# Nanobody variants against Spirosoma thioredoxin

Target, a Spirosoma thioredoxin (possibly one domain of it): MVTKLNYSKERKQEVLLPVLLCFMPVDAHQHLMVNNLMEQLQPKITGRIQVLKIEEIVHPGVAQSFSVNQLPCFVLVWQGIELWRQVGFPTGNLLELLEDCLAKTN

Starting binder, a 123-residue nanobody: QVQLVESGGGLVQAGGSLRLSCAASGRTLIPFSMGWFRQAPGKERESVAAINLILGTTHYADSVKGRFTISRDNSKNTVYLQMNSLKPEDTAVYYCAASLRFDAVSLEEFDYWGQGTQVTVSS

Modelled complex:
């Protein structure tokens, strides 16, 4: 019998938070608007959802790898699966949308 | 579920080069990190190289720095390991691995593994 290496199983479950990928717009005004939205969201999701801001200049090609063709774009990934995306600015309560999506997946 | 398939292994003389490929195809899986590991007979599996698929950052074992390069094809879920200036000490089974963790580098952070491809470097 071949056993897997002696690593802790609990690490996998304890560190897998949902990730919200926020593909930032290039336009300075829109960039500020998205930043303000994220600043309001962050305190409500700390420890529950990890937010990553993706800037094309800093992280070239990442938007393309997620088939993101319009900015801003928000992509929720959990346990390796894309659960939800929003092209453009959210039209509703972003927190509620994310929580509803995660609840349906569990 | 992720499917990892390595290719590109083989027999090569010392000083030669090989390029390993790993196709990460899950019907729905999106890993955040991928890496290459190797295991020589009678030795523990060790990290060779890792890449963060979001930020593009890379990590290398000291023994391969400057000789090996990990890279990714952005339009495909394929990761490569370019191995140059190969040494007999590089002889091992090379494994592709994937992680759902954001900054996975060490062995215990990877949960998805390929079957491995043999690399043999003769002197």
């Amino acid at each position: 019998m071949v056993t897997k290496l002696n690593y802790s199983k609990e690490r996998k479950q304890e560190v897998l938070l949902p990730v919200l990928l926020c593909f930032m717009p290039v336009d300075a005004h829109q960039h500020l608007m998205v930043n303000n939205l994220m600043e309001q969201l962050q305190p409500k999701i700390t420890g529950r959802i990890q937010v990553l801001k993706i800037e094309e200049i800093v992280h070239p090609g990442v938007a393309q790898s997620f088939s993101v063709n319009q900015l801003p774009c928000f992509v929720l990934v959990w346990q390796g699966i894309e659960l939800w995306r929003q092209v453009g600015f959210p039209t509703g309560n972003l927190l509620e949308l994310l929580e509803d999506c995660l609840a349906k997946t569990n | 579920q992720v499917q990892l398939v390595e290719s590109g292994g083989g027999l090569v003389q010392a000083g030669g080069s090989l390029r390993l490929s790993c196709a990460a195809s899950g019907r729905t899986l999106i890993p955040f990190s991928m890496g290459w590991f190797r295991q020589a007979p009678g030795k523990e599996r060790e990290s060779v190289a890792a890449i963060n698929l979001i930020l593009g950052t890379t990590h290398y074992a000291d023994s391969v720095k400057g000789r090996f390069t990990i890279s990714r094809d952005n339009s495909k879920n394929t990761v490569y390991l370019q191995m140059n200036s190969l040494k007999p000490e590089d002889t091992a089974v090379y494994y592709c691995a994937a992680s759902l963790r954001f900054d996975a580098v060490s062995l215990e952070e990877f949960d998805y593994w390929g079957q491995g491809t043999q690399v043999t470097v003769s002197s």

The site combined hydrophobic target side chains (Leu16, Val19, Leu52, Phe66, Val77) with a loop at Gly80 and a charged stretch around Arg11. Numbering is sequential along each chain, without an antibody scheme. All structures and binding outcomes were computed, and none came from experiment.

Each variant was built on the current lead, the best design up to that point, and compared with it.

## p.Ile30Met and p.Phe110Leu

With p.Ile30Met and p.Phe110Leu introduced, binding was predicted to weaken greatly. Binder Ile30, in CDR1, had nestled against target Phe66, Val77, Gly80 and Glu82, with a backbone hydrogen bond to Gly80. Binder Phe110, in CDR3, had no consistent contact. Flexible methionine may have fitted less snugly, but the variant could not be placed reliably, and neither change could be blamed alone.

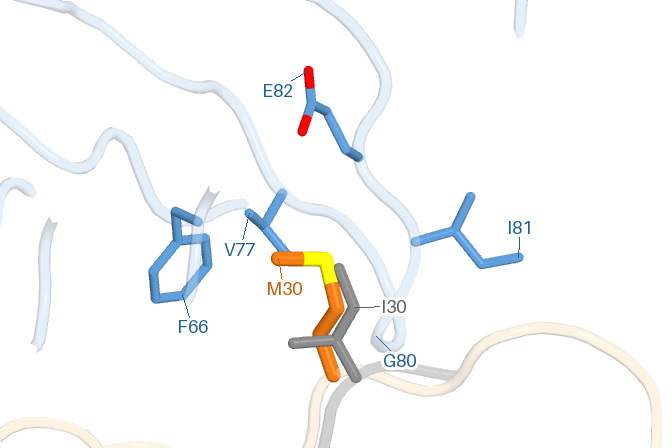
Binder p.Ile30Met near target Phe66, Val77 and Gly80, with the old side chain gray, the new one orange and target residues blue. The close-ups each come from a single predicted structure, whose polar contacts are dashed; a bond that most other predictions lack is treated as absent in the text.

## p.Arg101Trp

Carrying p.Arg101Trp, the binder was expected to attach less firmly. Its CDR3 Arg101 had sat close to the like charge of target Arg11. Tryptophan removed that possible repulsion, yet no dependable pose emerged. A rigid aromatic ring may have suited this charged edge poorly.

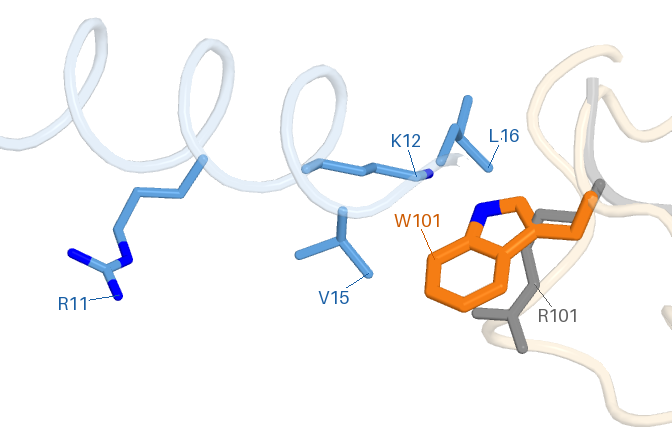
Binder p.Arg101Trp near target Arg11, Lys12 and Leu16.

## p.Thr28Asn

For the p.Thr28Asn variant, predicted binding was about the same. Both small polar side chains at this CDR1 position only grazed target Gly80 and Ile81. The pose shifted, and binder Arg101 gained a salt bridge to target Glu14 and contact with Leu16, without net benefit. Thr28 was retained.

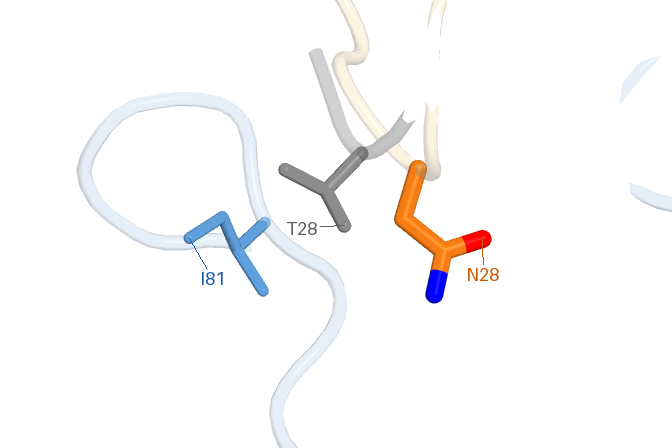
Binder p.Thr28Asn near target Ile81.

## p.Ile30Val and p.Leu55Gln

Once p.Ile30Val and p.Leu55Gln were in the sequence, predicted affinity was lower. Valine shortened the binder side chain that had met target Phe66 and Val77, while glutamine put a polar amide where CDR2 Leu55 had leaned on target His59. Either could have cost hydrophobic contact, but the pose was too uncertain to tell.

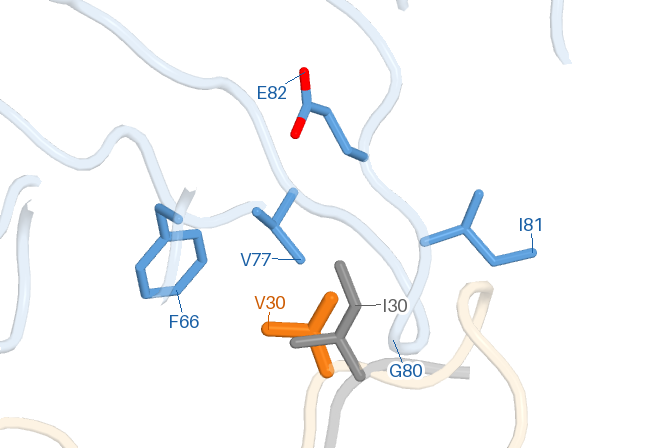
Binder p.Ile30Val near target Phe66, Val77 and Gly80.

## p.Ile30Ser and p.Glu108Val

With p.Ile30Ser and p.Glu108Val, modelled binding deteriorated sharply relative to the current lead. No trustworthy pose was found. Small, polar serine would cover little of target Phe66 and Val77, whereas binder Glu108, in CDR3, had lacked a regular partner. That made position 30 the likelier cause, though it was not isolated.

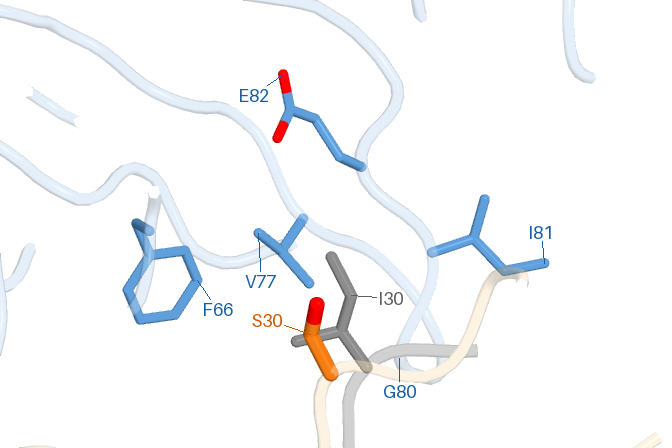
Binder p.Ile30Ser near target Phe66, Val77 and Gly80.

## p.Phe110Asp

When p.Phe110Asp was introduced, binding was predicted to weaken. Binder Phe110 had no lasting contact to lose, and the variant's placement was unreliable, so contacts did not explain the result. The ring may have supported CDR3 in a way that charged aspartate could not.

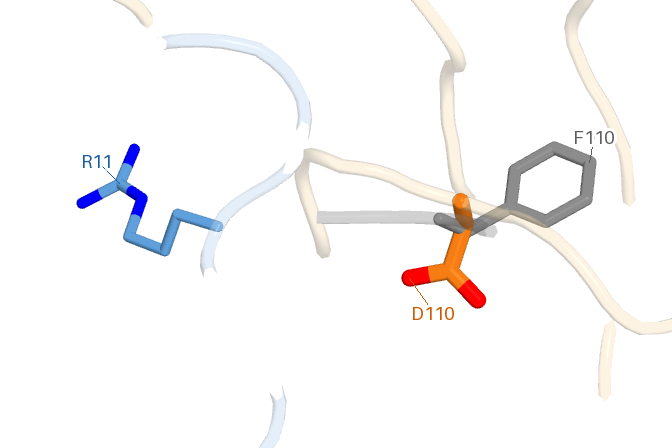
Binder p.Phe110Asp with target Arg11.

## p.Leu55Ile

Carrying p.Leu55Ile, the binder was predicted to hold less firmly. Its Leu55 had rested on target His59, but the isoleucine variant had no convincing pose. The residues are equal in size, so branching nearer the backbone may have disturbed the fit or the CDR2 loop.

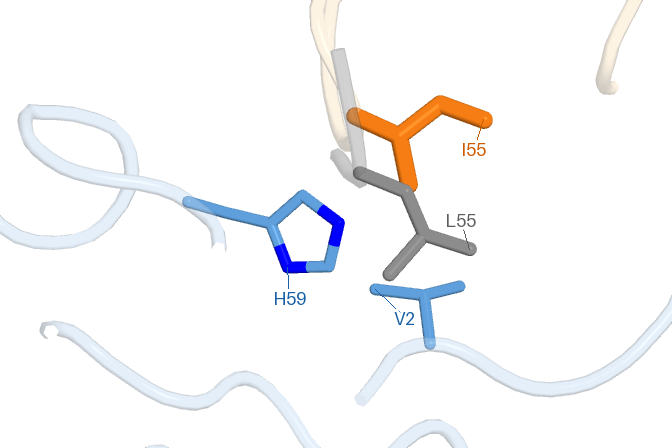
Binder p.Leu55Ile near target Val2 and His59.

## p.Leu29Ser

For the p.Leu29Ser variant, the interface was predicted to bind better. Binder Leu29, in CDR1, had pressed against target Gly80, which serine only brushed. The pose shifted, and binder Ile54, in CDR2, gained contact with target Val62. Easing the contact at Gly80 may have let the nanobody settle more favorably. This variant became the current lead.

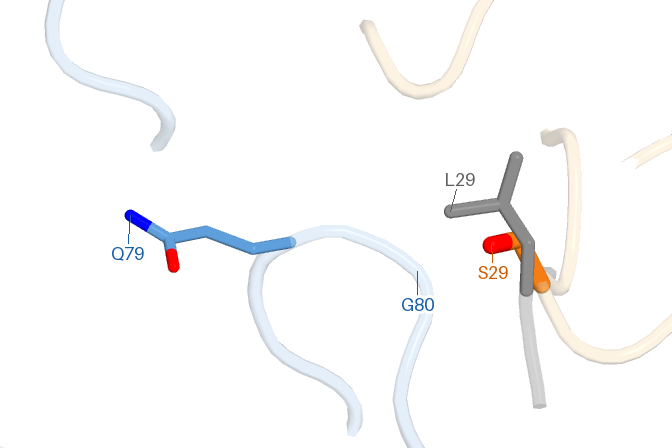
Binder p.Leu29Ser near target Gln79 and Gly80.

## p.Ser29Ile and p.Leu107Ile

Once p.Ser29Ile and p.Leu107Ile were in place, computed affinity was much higher. Binder Ile29 touched target Gly80 as lightly as serine had, and CDR3 position 107 made no stable contact before or after. In a shifted pose, binder Leu55 regained target His59 and binder Phe102 reached target Val19. The benefit seemed indirect, perhaps through loop shape, and could not be assigned to either change. Both were carried forward.

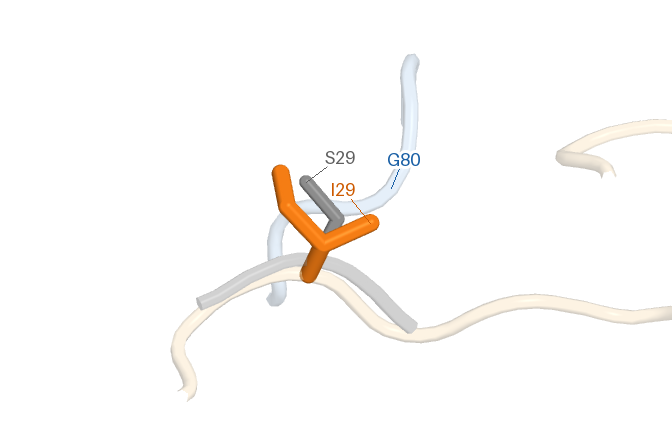
Binder p.Ser29Ile near target Gly80.

## p.Ile29Phe

With p.Ile29Phe, predicted binding deteriorated relative to the current lead. Like isoleucine, the new binder residue only skimmed target Gly80, so contacts left the loss unexplained. The ring added bulk without finding a partner and may have been awkward for CDR1.

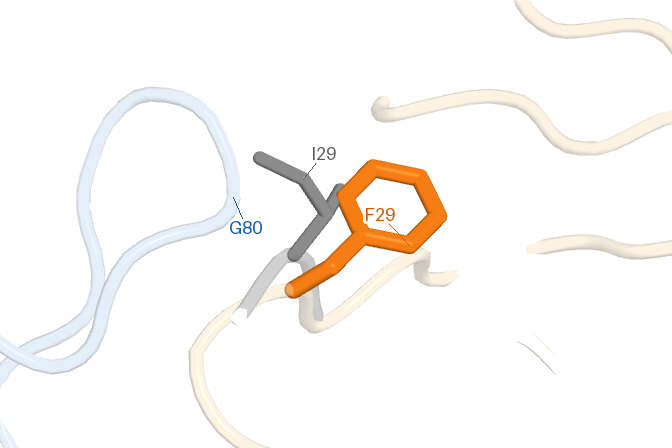
Binder p.Ile29Phe near target Gly80.

## p.Ile29Phe and p.Ile30Leu

When p.Ile29Phe and p.Ile30Leu were introduced together, binding was predicted to weaken greatly. Binder Ile29 had grazed target Gly80 and Ile30 had fitted against target Phe66 and Val77, but the variant could not be positioned with confidence. The drop exceeded that for p.Ile29Phe alone, suggesting that leucine at position 30 added a penalty.

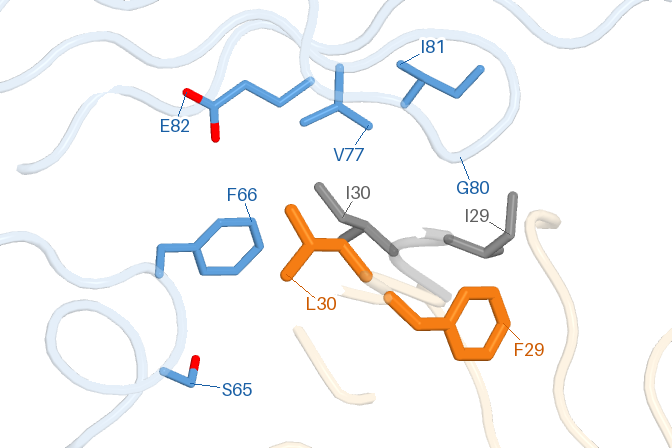
Binder p.Ile29Phe and p.Ile30Leu, laid onto the earlier design's pose, near target Phe66, Val77 and Gly80.

## p.Phe32Met and p.Arg101Lys

Carrying p.Phe32Met and p.Arg101Lys, the binder was expected to attach far less firmly. Its CDR1 Phe32 had spanned target Val19 and Val77, whereas methionine kept only Val77. Binder Arg101 had lain against target Lys12, while lysine met Leu16 instead. The pose moved, and binder Phe102 also lost target Val19. Uncovering that hydrophobic residue may have mattered, but the changes were not tested separately.

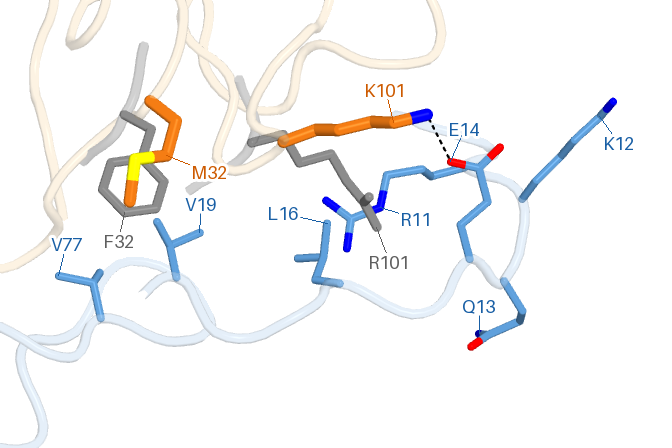
Binder p.Phe32Met and p.Arg101Lys near target Lys12, Leu16, Val19 and Val77.

## p.Phe102Leu

For the p.Phe102Leu variant, modelled binding was better. Leucine at this CDR3 position kept phenylalanine's contact with target Leu52 but gave up Val19. Binder Ile54 now also reached target Leu52, binder Arg101 met target Glu14, and framework Arg72 formed a hydrogen bond to target Ser65. The smaller hydrophobic side chain may have allowed closer seating elsewhere. This variant became the current lead.

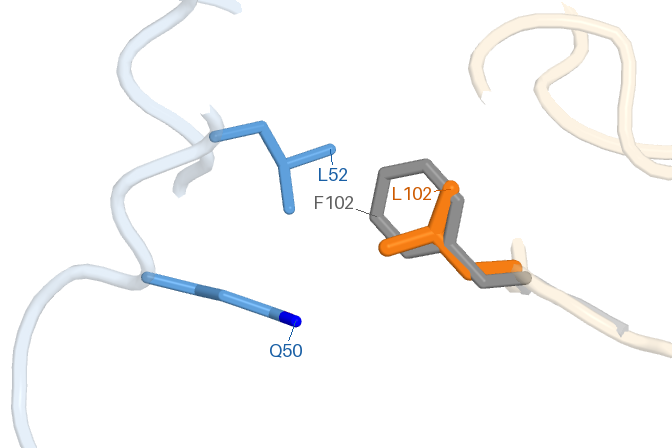
Binder p.Phe102Leu near target Gln50 and Leu52, with the old binder laid onto the new pose.

## p.Phe32Trp

Once p.Phe32Trp was in the sequence, predicted affinity was much lower. Tryptophan kept target Val19 and Val77 and added Leu21, but the pose shifted. Binder Ile30 lost target Val77 and Glu82, and binder Ile54 lost target Leu52. The larger ring apparently gained its contact by displacing its neighbors.

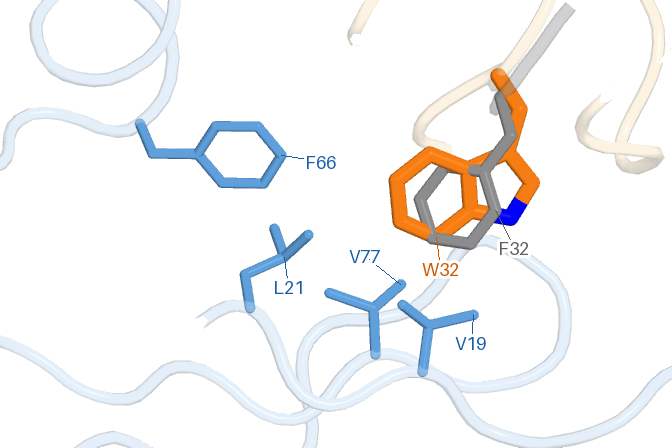
Binder p.Phe32Trp near target Val19, Leu21, Phe66 and Val77.

## p.Ile30Leu

With p.Ile30Leu alone, computed binding deteriorated relative to the current lead. Leucine kept target Val77 and the backbone hydrogen bond to Gly80, but no longer fitted against Phe66, Gly80 or Glu82. Binder Arg101 also lost its hydrogen bond to the target Glu14 backbone. With size and hydrophobicity nearly unchanged, the result pointed to isoleucine's shape.

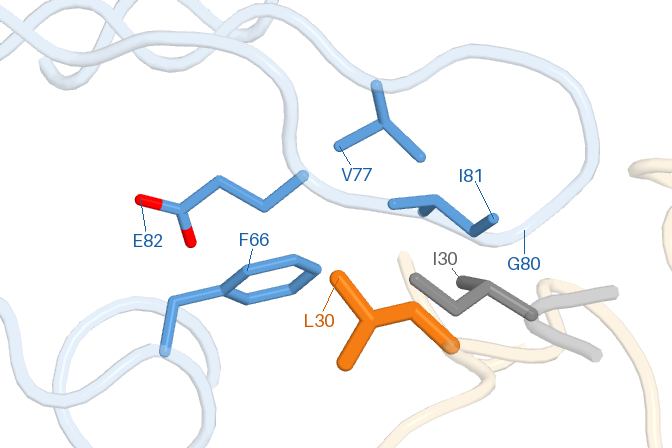
Binder p.Ile30Leu near target Phe66, Val77, Gly80 and Glu82.

## p.Phe32Leu

When p.Phe32Leu was introduced, binding was predicted to stay about the same. Leucine held target Val19 but lost Val77. Binder Ile54 gained target Leu21, while binder Arg72 lost its hydrogen bond to target Ser65. These gains and losses may have balanced, and an aromatic ring appeared dispensable here. The current lead kept Phe32.

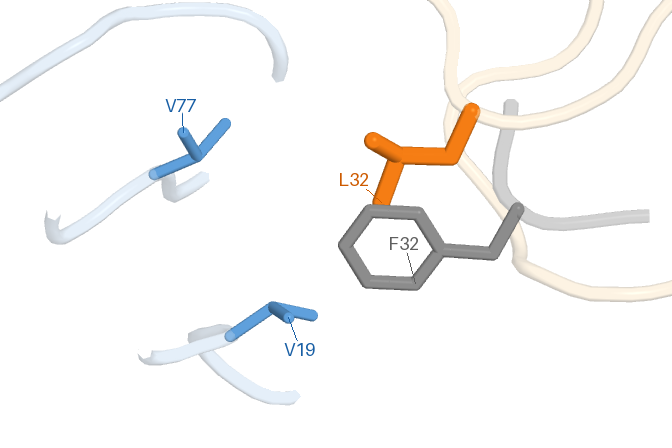
Binder p.Phe32Leu near target Val19 and Val77.

## p.Ile30Tyr and p.Ile54Thr

Carrying p.Ile30Tyr and p.Ile54Thr, the binder was predicted to attach much less firmly. Tyrosine kept target Phe66 and the backbone bond to Gly80, but lost the packing against Val77, Gly80 and Glu82. Threonine still met target Leu52 and the target's own Ile54, but lost Phe66. Binder Arg72 also let go of target Ser65. Both changes brought hydroxyl groups to a hydrophobic surface, and either could have contributed.

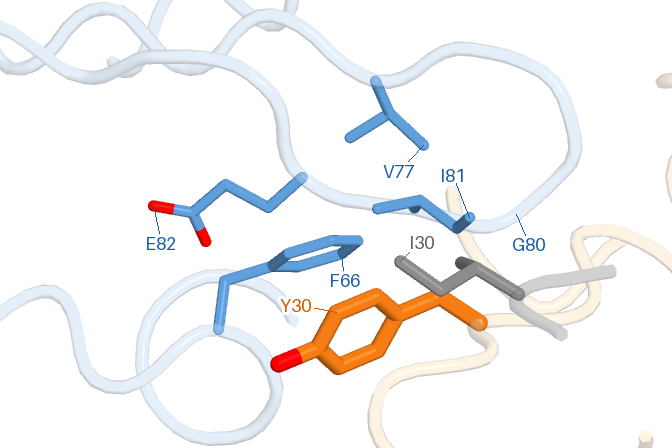
Binder p.Ile30Tyr near target Phe66, Val77, Gly80 and Glu82.

## p.Arg101Met and p.Leu102Phe

For the variant with p.Arg101Met and p.Leu102Phe, predicted binding was far worse. Binder Arg101 had lain along target Glu14 and Leu16, forming a salt bridge and a hydrogen bond to the Glu14 backbone. Uncharged methionine could make neither and met target Arg11 and Val15 instead. Phenylalanine kept target Leu52 but reversed an earlier favorable change. Binder Ile54 lost target Leu52, and binder Leu100 lost target Leu16. Both changes probably contributed.

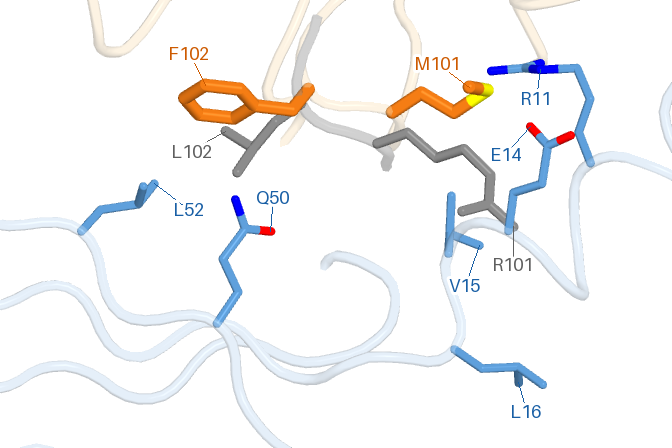
Binder p.Arg101Met and p.Leu102Phe near target Arg11, Glu14, Val15, Leu16 and Leu52.

## The resulting design

The best design overall was the p.Phe102Leu variant: QVQLVESGGGLVQAGGSLRLSCAASGRTIIPFSMGWFRQAPGKERESVAAINLILGTTHYADSVKGRFTISRDNSKNTVYLQMNSLKPEDTAVYYCAASLRLDAVSIEEFDYWGQGTQVTVSS

It differed from the start by p.Leu29Ile, p.Phe102Leu and p.Leu107Ile. Its predicted binding was far better, and its interface was modelled with confidence.

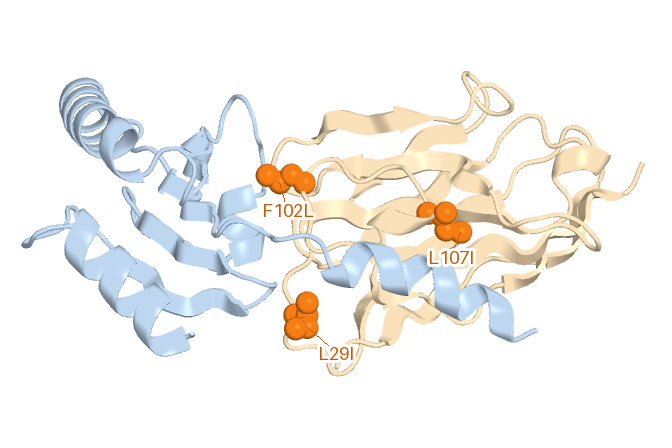
The final complex, with the target pale blue, the binder pale orange and side chains that differ from the start as orange spheres.

## What the predictions favored

The predictions favored a closely fitted hydrophobic center. Binder position 30 suited isoleucine, set against target Phe66, Val77, Gly80 and Glu82 and hydrogen-bonded through its backbone to Gly80. Every variant replacing it fared worse, although only leucine was tested alone. Position 32 accepted phenylalanine or leucine over target Val19, while position 102 preferred leucine to phenylalanine against target Leu52. Binder Ile54 and Leu55 covered target Leu52, Ile54, Phe66 and His59, and binder Leu100 met target Leu16 and Gln79.

At the edges, the models favored arginine at binder position 101, which in the final design paired with target Glu14. Framework Arg72 and Asn74 met target Ser65 and Gly61, and binder Glu109 met target Arg11, though none of these was varied. Position 29 did best with only light contact to target Gly80, as isoleucine alongside Ile107.

The predictions argued against added aromatic bulk at binder positions 29, 32 and 101, and against aspartate in place of Phe110. They also disfavored swapping isoleucine and leucine at positions 30 and 55, where side-chain shape appeared to matter beyond hydrophobicity.